The binder covers an exposed strand on its target, a bacterial gamma-butyrobetaine hydroxylase-like N-terminal domain-containing protein, along with the adjoining loop and a neighboring patch of hydrophobic and charged side chains. All structures and binding effects here come from computation, not experiment.

Target sequence: MDHFPTKISANRTNRILTIEWDDGHVSQYPFGLLRAACPCASCRGGHEYMRSEPDEEVFEVNLPESPATRMKKLEAVGSYAITIEWEDGHHFGIFNWHYLRKLCPCEICRPSK

The starting minibinder, our first template: QKEILKRLEEFLENVEEYKGGGDIIIFLAKGSSKAYILEMDIKTEEDLNEFKEKLKKIIEELEKELQ

Co-folded model of the target and the binder:
């Protein structure tokens, strides 16, 4: 079942993106996770963009603070996605709601093993 | 959209006490083609007043669209 965000907030000081979903769930994404999981063709090595879900490996990457993980812009794309521009100039990733929900790192969405 | 208007008005009422920590906020409603983006960088009372006026204008535009 696809979920719809009702509020998305980015705190650039704390480096967290928060999404409140229509089912009452709240997701929090460190900027390092968002950059590691960027779904654009260049970040995913071309044809692998055909995958609509984040690779499990992104949850293991601990990207440090840098221009590549410093959010410059956050914009809505129609009614289906957001796009993020990073301070290093990267801006090609379109994070649709399905992808973002699958990327939620919380214990409920991604139980630890 | 009527739900978005309600949320924006509620946010305006509480902006001085806002503790959500976000400095870019997007409000959306299912079935709407429009998202409302608020960028906050409030350090002074002048910044707060400027933000309030921006938010009031957005609310006015949305009210006009709903009529």

Initially, the binder's first strand pairs with the target's backbone: binder Ile24, Ile26 and Leu28 hydrogen-bond to target Ala10, Ile8 and Thr6, respectively. Each trial is compared with the template, the best design so far.

## Trial 1: A longer acid

What does D23E do in the binder's first strand?

Prediction: Binding is essentially unchanged. Asp23 pairs with target Ala10 and forms a salt bridge with target Arg12, while glutamate instead hydrogen-bonds to target Ser9. New backbone bonds from binder Gly22 to Arg12 may compensate. The template stays.

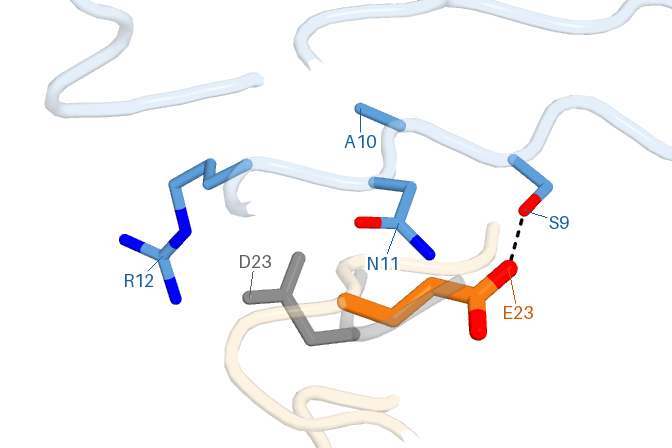
D23E beside target Ser9, Ala10 and Arg12, with the old side chain gray, the new one orange and target residues blue. Here and below, any dashes link polar atoms that lie close in one sampled model; some don't hold up in repeat predictions, and the text doesn't count them.

## Trial 2: Adding a hydroxyl

How does G22S, one position earlier, fare?

Prediction: It is computed to be favorable. Glycine only grazes the target, whereas serine pairs its backbone with target Arg12 and adds further hydrogen bonding to that residue. This apparently outweighs the bonds that binder Gly21 and Asp23 give up. G22S joins the template.

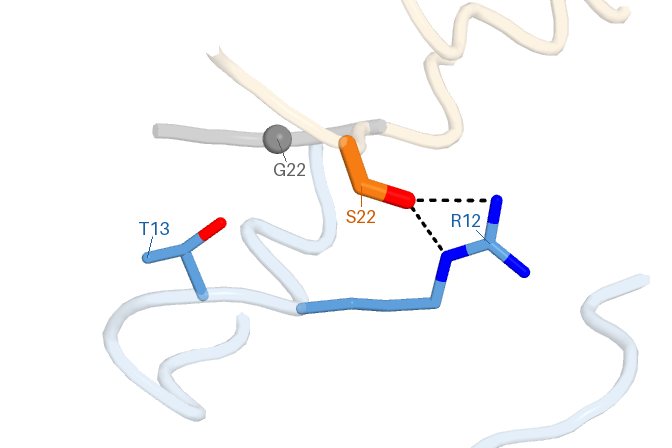
G22S near target Arg12 and Thr13, with the old binder overlaid on the new pose.

## Trial 3: Loop and strand

What if G21F in the preceding loop accompanies I26T?

Prediction: Binding is expected to be far weaker, and no reliable complex emerges. Threonine may poorly replace Ile26's packing against target Leu74 and Glu75, or phenylalanine may hinder a loop that needs glycine's flexibility.

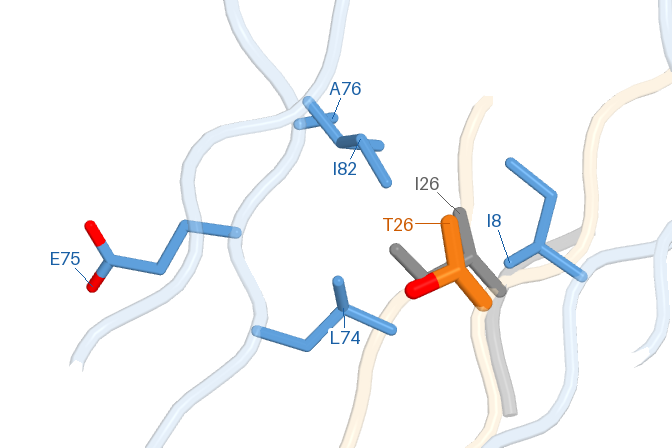
I26T with target Ile8, Leu74 and Glu75.

## Trial 4: An amide in the strand

Does the polar mutation I24Q suit the first strand?

Prediction: It is predicted to weaken binding. Glutamine keeps isoleucine's packing partners, target Arg12, Lys73 and Leu74, and adds hydrogen bonds. However, binder Ser22 loses its bonds to Arg12, and the new ones may not repay the cost of stripping water from an amide.

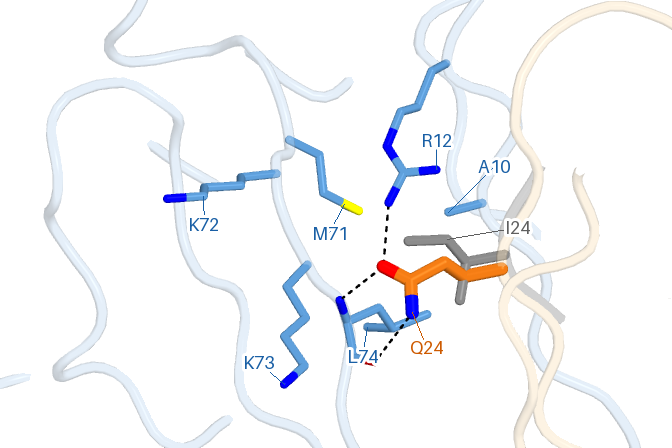
I24Q among target Ala10, Arg12, Lys73 and Leu74.

## Trial 5: Branching and bulk

What happens with L28I, just past the first strand, and M40W in the second?

Prediction: A large predicted loss, with no dependable binding arrangement. Leu28 nestles against target Phe4, Pro5, Ile8 and Trp97, where isoleucine's branching may fit badly. The bulky tryptophan, replacing a methionine that skims target Arg12, could also be responsible.

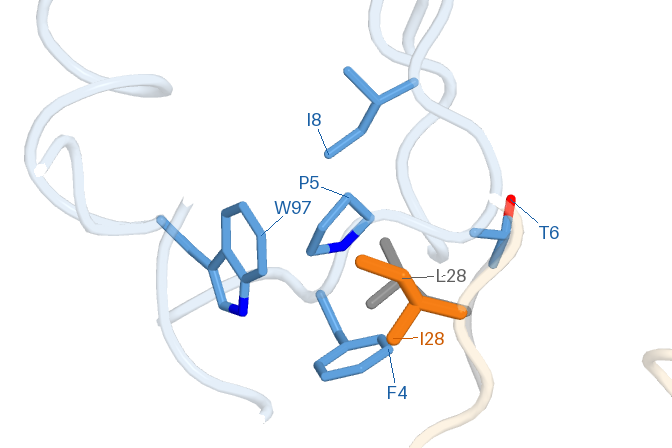
L28I with target Phe4, Pro5, Ile8 and Trp97.

## Trial 6: Serine to isoleucine

Can binder position 22 take the hydrophobic mutation S22I?

Prediction: The change is computed to be unfavorable. Serine's hydrogen bonds to target Arg12 vanish, and isoleucine merely brushes target Ala10. The binder shifts and its Ile24 unpairs, suggesting that a small polar residue fits position 22 better.

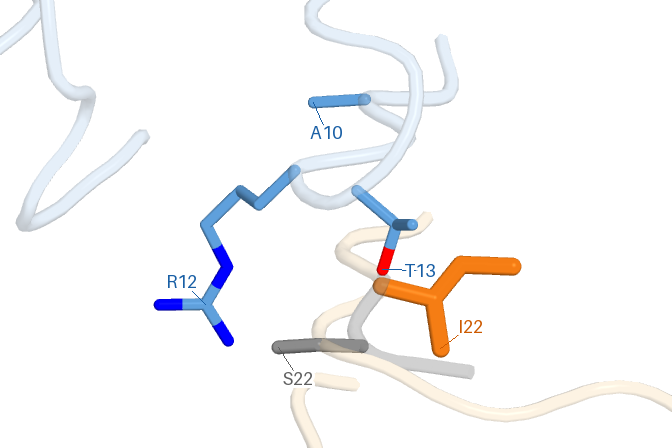
S22I near target Ala10, Arg12 and Thr13.

## Trial 7: Valine out, valine in

What about the smaller S22V, with V15A in the first helix?

Prediction: Binding is modelled as much weaker, and the binder cannot be placed reliably. Valine, like isoleucine, is branched and lacks serine's hydroxyl. Binder Val15 has no lasting target contact, but trimming it could also disturb the fold.

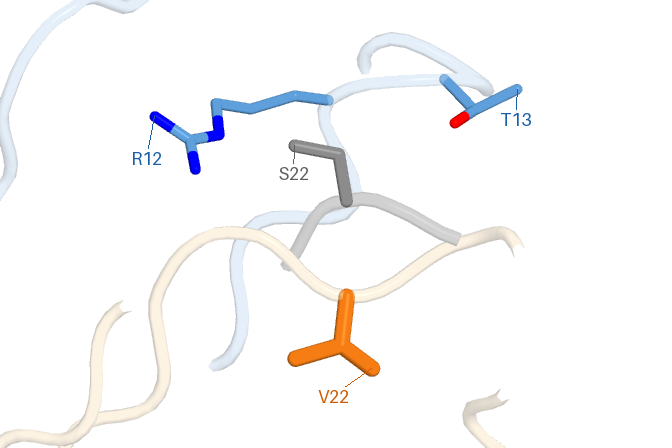
S22V overlaid on the earlier pose, near target Arg12 and Thr13.

## Trial 8: Introducing proline

How do E3D in the first helix and I37P in the second strand play out?

Prediction: Computed binding hardly moves, and neither mutation is kept. Binder position 3 makes no steady target contact either way. Proline loses only Ile37's glancing approach to target Leu74, Glu75 and Ala76.

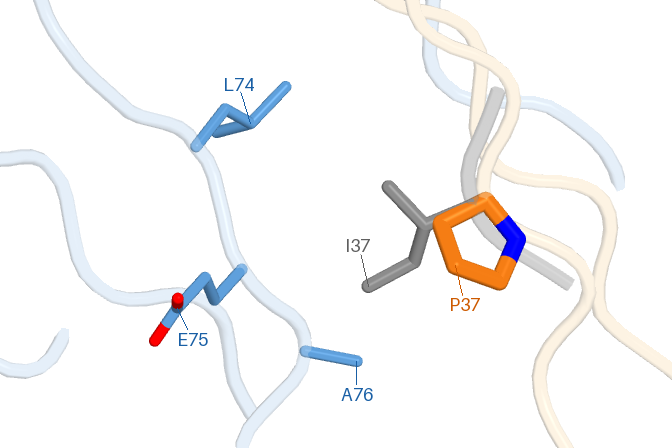
I37P with target Leu74, Glu75 and Ala76.

## Trial 9: One carbon fewer

Does the gentler I37V make a difference?

Prediction: No appreciable change, so the template stands. Valine retains just a faint contact with target Leu74. Together with the proline result, this suggests that binder position 37 contributes little in this pose.

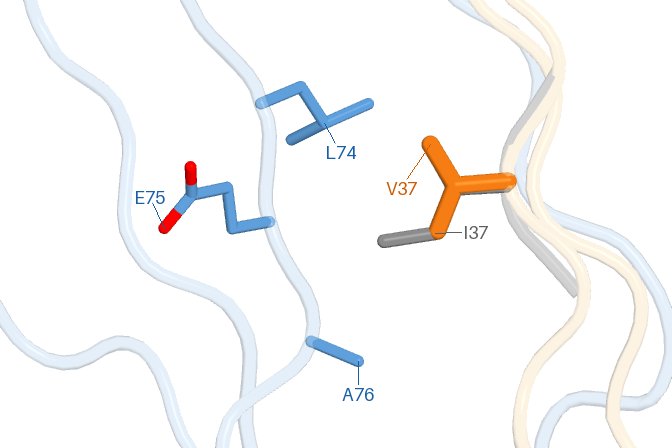
I37V with target Leu74, Glu75 and Ala76.

## Trial 10: Charges to rings

What follows from D23H in the first strand and K43W in a loop?

Prediction: The pair is predicted to strengthen binding. Histidine rests against target Asn11, which aspartate scarcely reached. Tryptophan brushes target Thr13, where lysine made no steady contact, and binder Ser22 gains a backbone bond to Thr13. Either mutation could be responsible, and both enter the template.

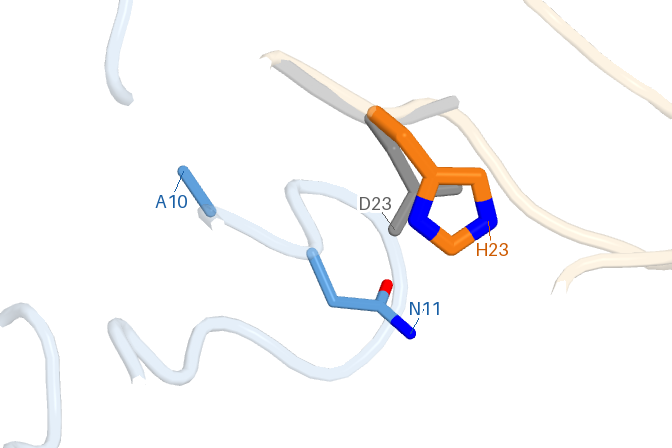
D23H beside target Ala10 and Asn11.

## Trial 11: A charge swap and an isomer

How does the binder respond to E9K in its first helix plus I26L?

Prediction: They are predicted to impair binding severely. Ile26 pairs with target Ile8 and lies against target Leu74 and Glu75, but leucine meets target Lys7 as the pose shifts. Binder Ser22 also releases target Arg12. Leucine's shape is a plausible cause, though binder Lys9, off the interface, could act indirectly.

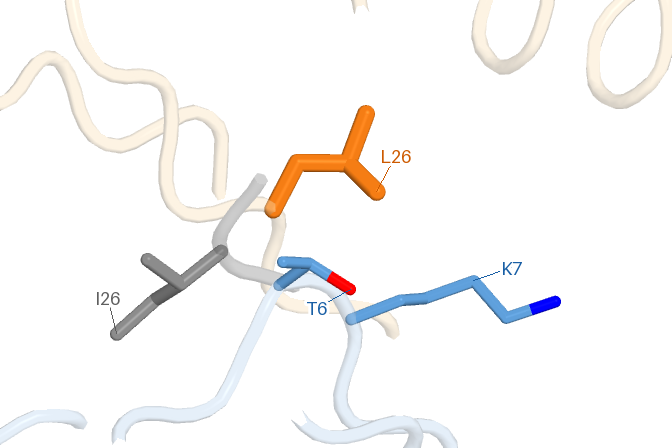
I26L near target Thr6 and Lys7, with the old binder overlaid on the new pose.

## Trial 12: Relocating phenylalanine

What comes of F11I in the first helix and M40F in the second strand?

Prediction: A predicted gain, and both mutations are carried forward. Ile11 packs against target Lys7, which Phe11 only grazed. Binder position 40 makes no steady target contact before or after, although it might influence the fold.

The first strand also slips by one residue: binder His23, Ile25 and Phe27 now pair with target Ala10, Ile8 and Thr6. His23 paired with Ala10 in trial 11 too, so that bond alone seems insufficient to explain the gain.

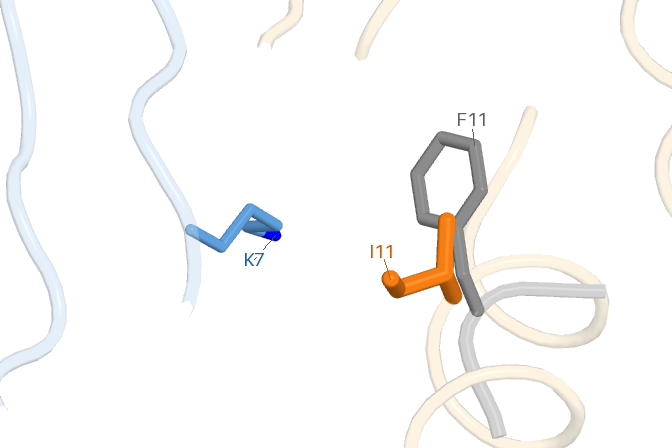
F11I beside target Lys7.

## Trial 13: Neighboring charges

Can the first strand accommodate I25D and I26R?

Prediction: The pair is computed to be highly unfavorable, leaving no trustworthy pose. In the template, Ile25 covers target Leu74, Glu75 and Ala76. Aspartate would probably sacrifice that packing and repel Glu75. Ile26 now has little target contact, but arginine there may contribute too.

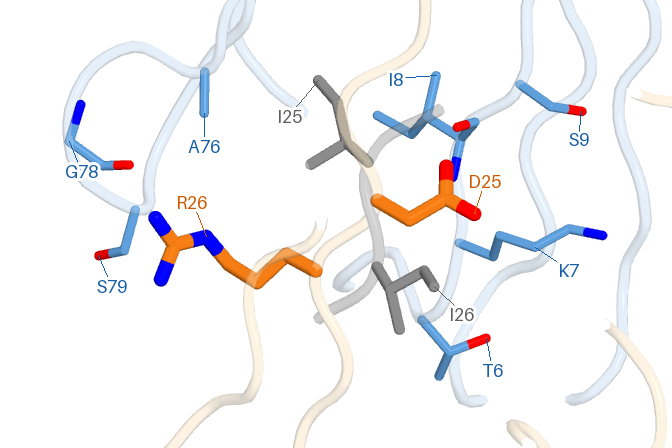
I25D and I26R overlaid on the earlier pose, near target Lys7, Ile8 and Ala76.

## Trial 14: Rings to polar groups

What is the effect of Y18S in the first helix with H23Q?

Prediction: Predicted binding is far weaker. Serine trades tyrosine's hydrogen bond to target Lys7 for one to target Thr13. Glutamine preserves histidine's backbone pairing but loses its packing on target Ala10 and Met71. Either missing ring might account for the drop.

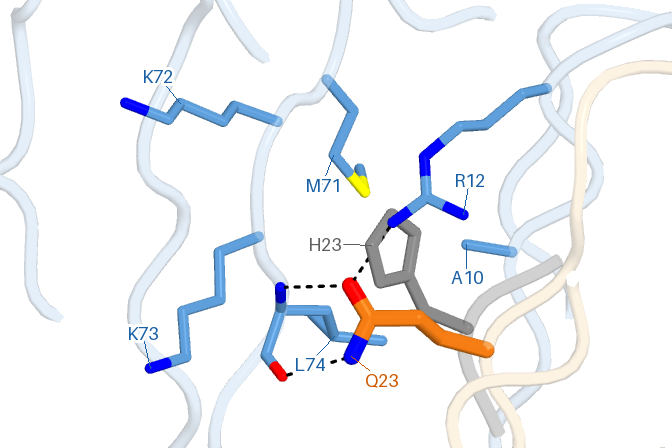
H23Q among target Ala10, Arg12, Met71 and Leu74.

## Trial 15: Shorter side chains

Do K34G in a loop and I42V in the second strand matter?

Prediction: They are predicted to weaken binding sharply, which the contacts do not readily explain. Valine keeps isoleucine's backbone bond to target Arg12, and binder position 34 stays off the interface. Binder Glu39 does let go of target Ala76, and glycine might loosen the fold.

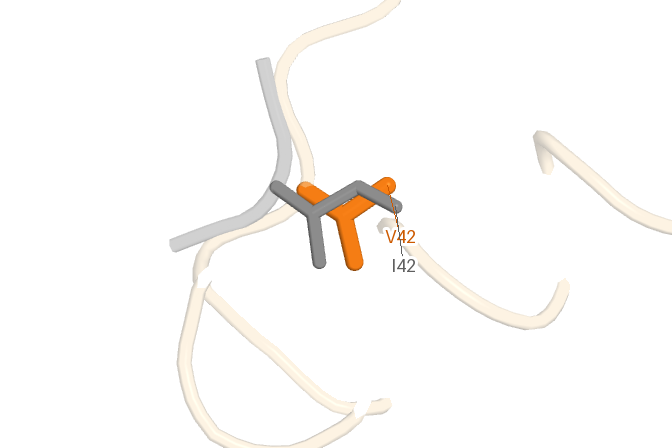
I42V, with no target residue close enough to draw.

## Trial 16: Longer side chains

How does the second strand take E39R and I42M?

Prediction: A predicted loss. Arginine exchanges glutamate's contacts with target Ala76 for a bond to target Leu74's backbone and a salt bridge with target Glu75. Methionine loses the backbone bond to target Arg12. The shifted pose also puts binder Arg7 near target Lys7, where repulsion may offset the new attraction.

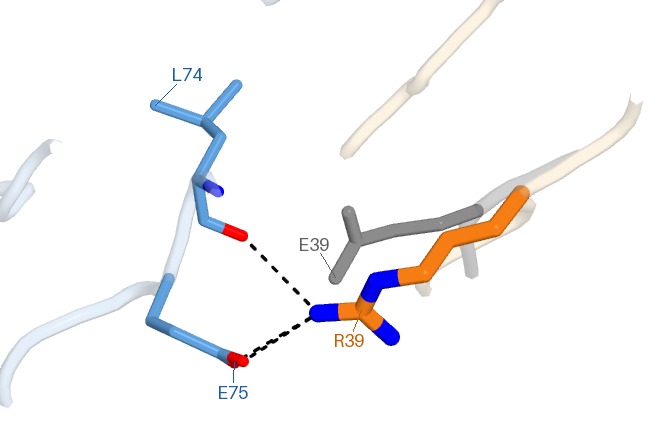
E39R near target Leu74 and Glu75, with the old binder overlaid on the new pose.

## What this target wants

The best design comes from trial 12 and carries F11I, G22S, D23H, M40F and K43W. Its predicted binding is far stronger than the starting design's.

Final sequence: QKEILKRLEEILENVEEYKGGSHIIIFLAKGSSKAYILEFDIWTEEDLNEFKEKLKKIIEELEKELQ

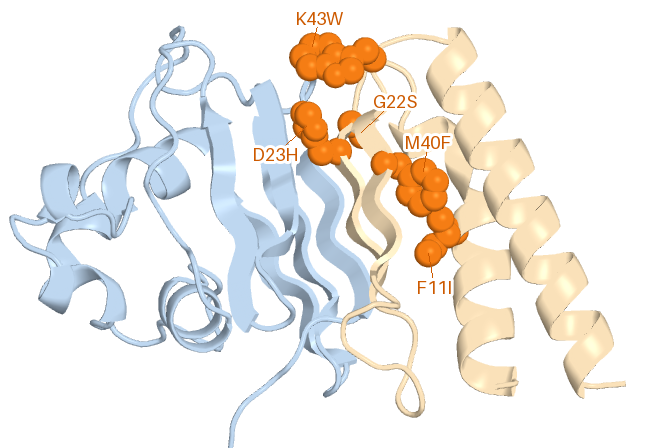
The final complex, with the target pale blue, the binder pale orange and the changed side chains as orange spheres.

The predictions favor a binder strand that pairs with target Thr6, Ile8 and Ala10 while covering the surface alongside. Binder His23 supplies a ring that packs and hydrogen-bonds at target Arg12, hydrophobic Ile25 covers target Leu74 and Ala76, and aromatic Phe27 meets target Ile8 and Trp97.

Around that strand, the favored binder keeps small, polar Ser22 and sets Ile11 and Tyr18 against target Lys7. Its acidic Glu39 and Asp41 engage target Ala76 and Lys73, while its Ile42 backbone and Trp43 ring meet target Arg12. Most of these preferences rest on paired mutations or modelled contacts alone.

The predictions argue against branched hydrophobic residues at binder position 22 and polar replacements for the first strand's packing isoleucines. Even conservative swaps appear in pairs with large predicted losses, and a new hydrogen bond or salt bridge needs weighing against the contacts it displaces.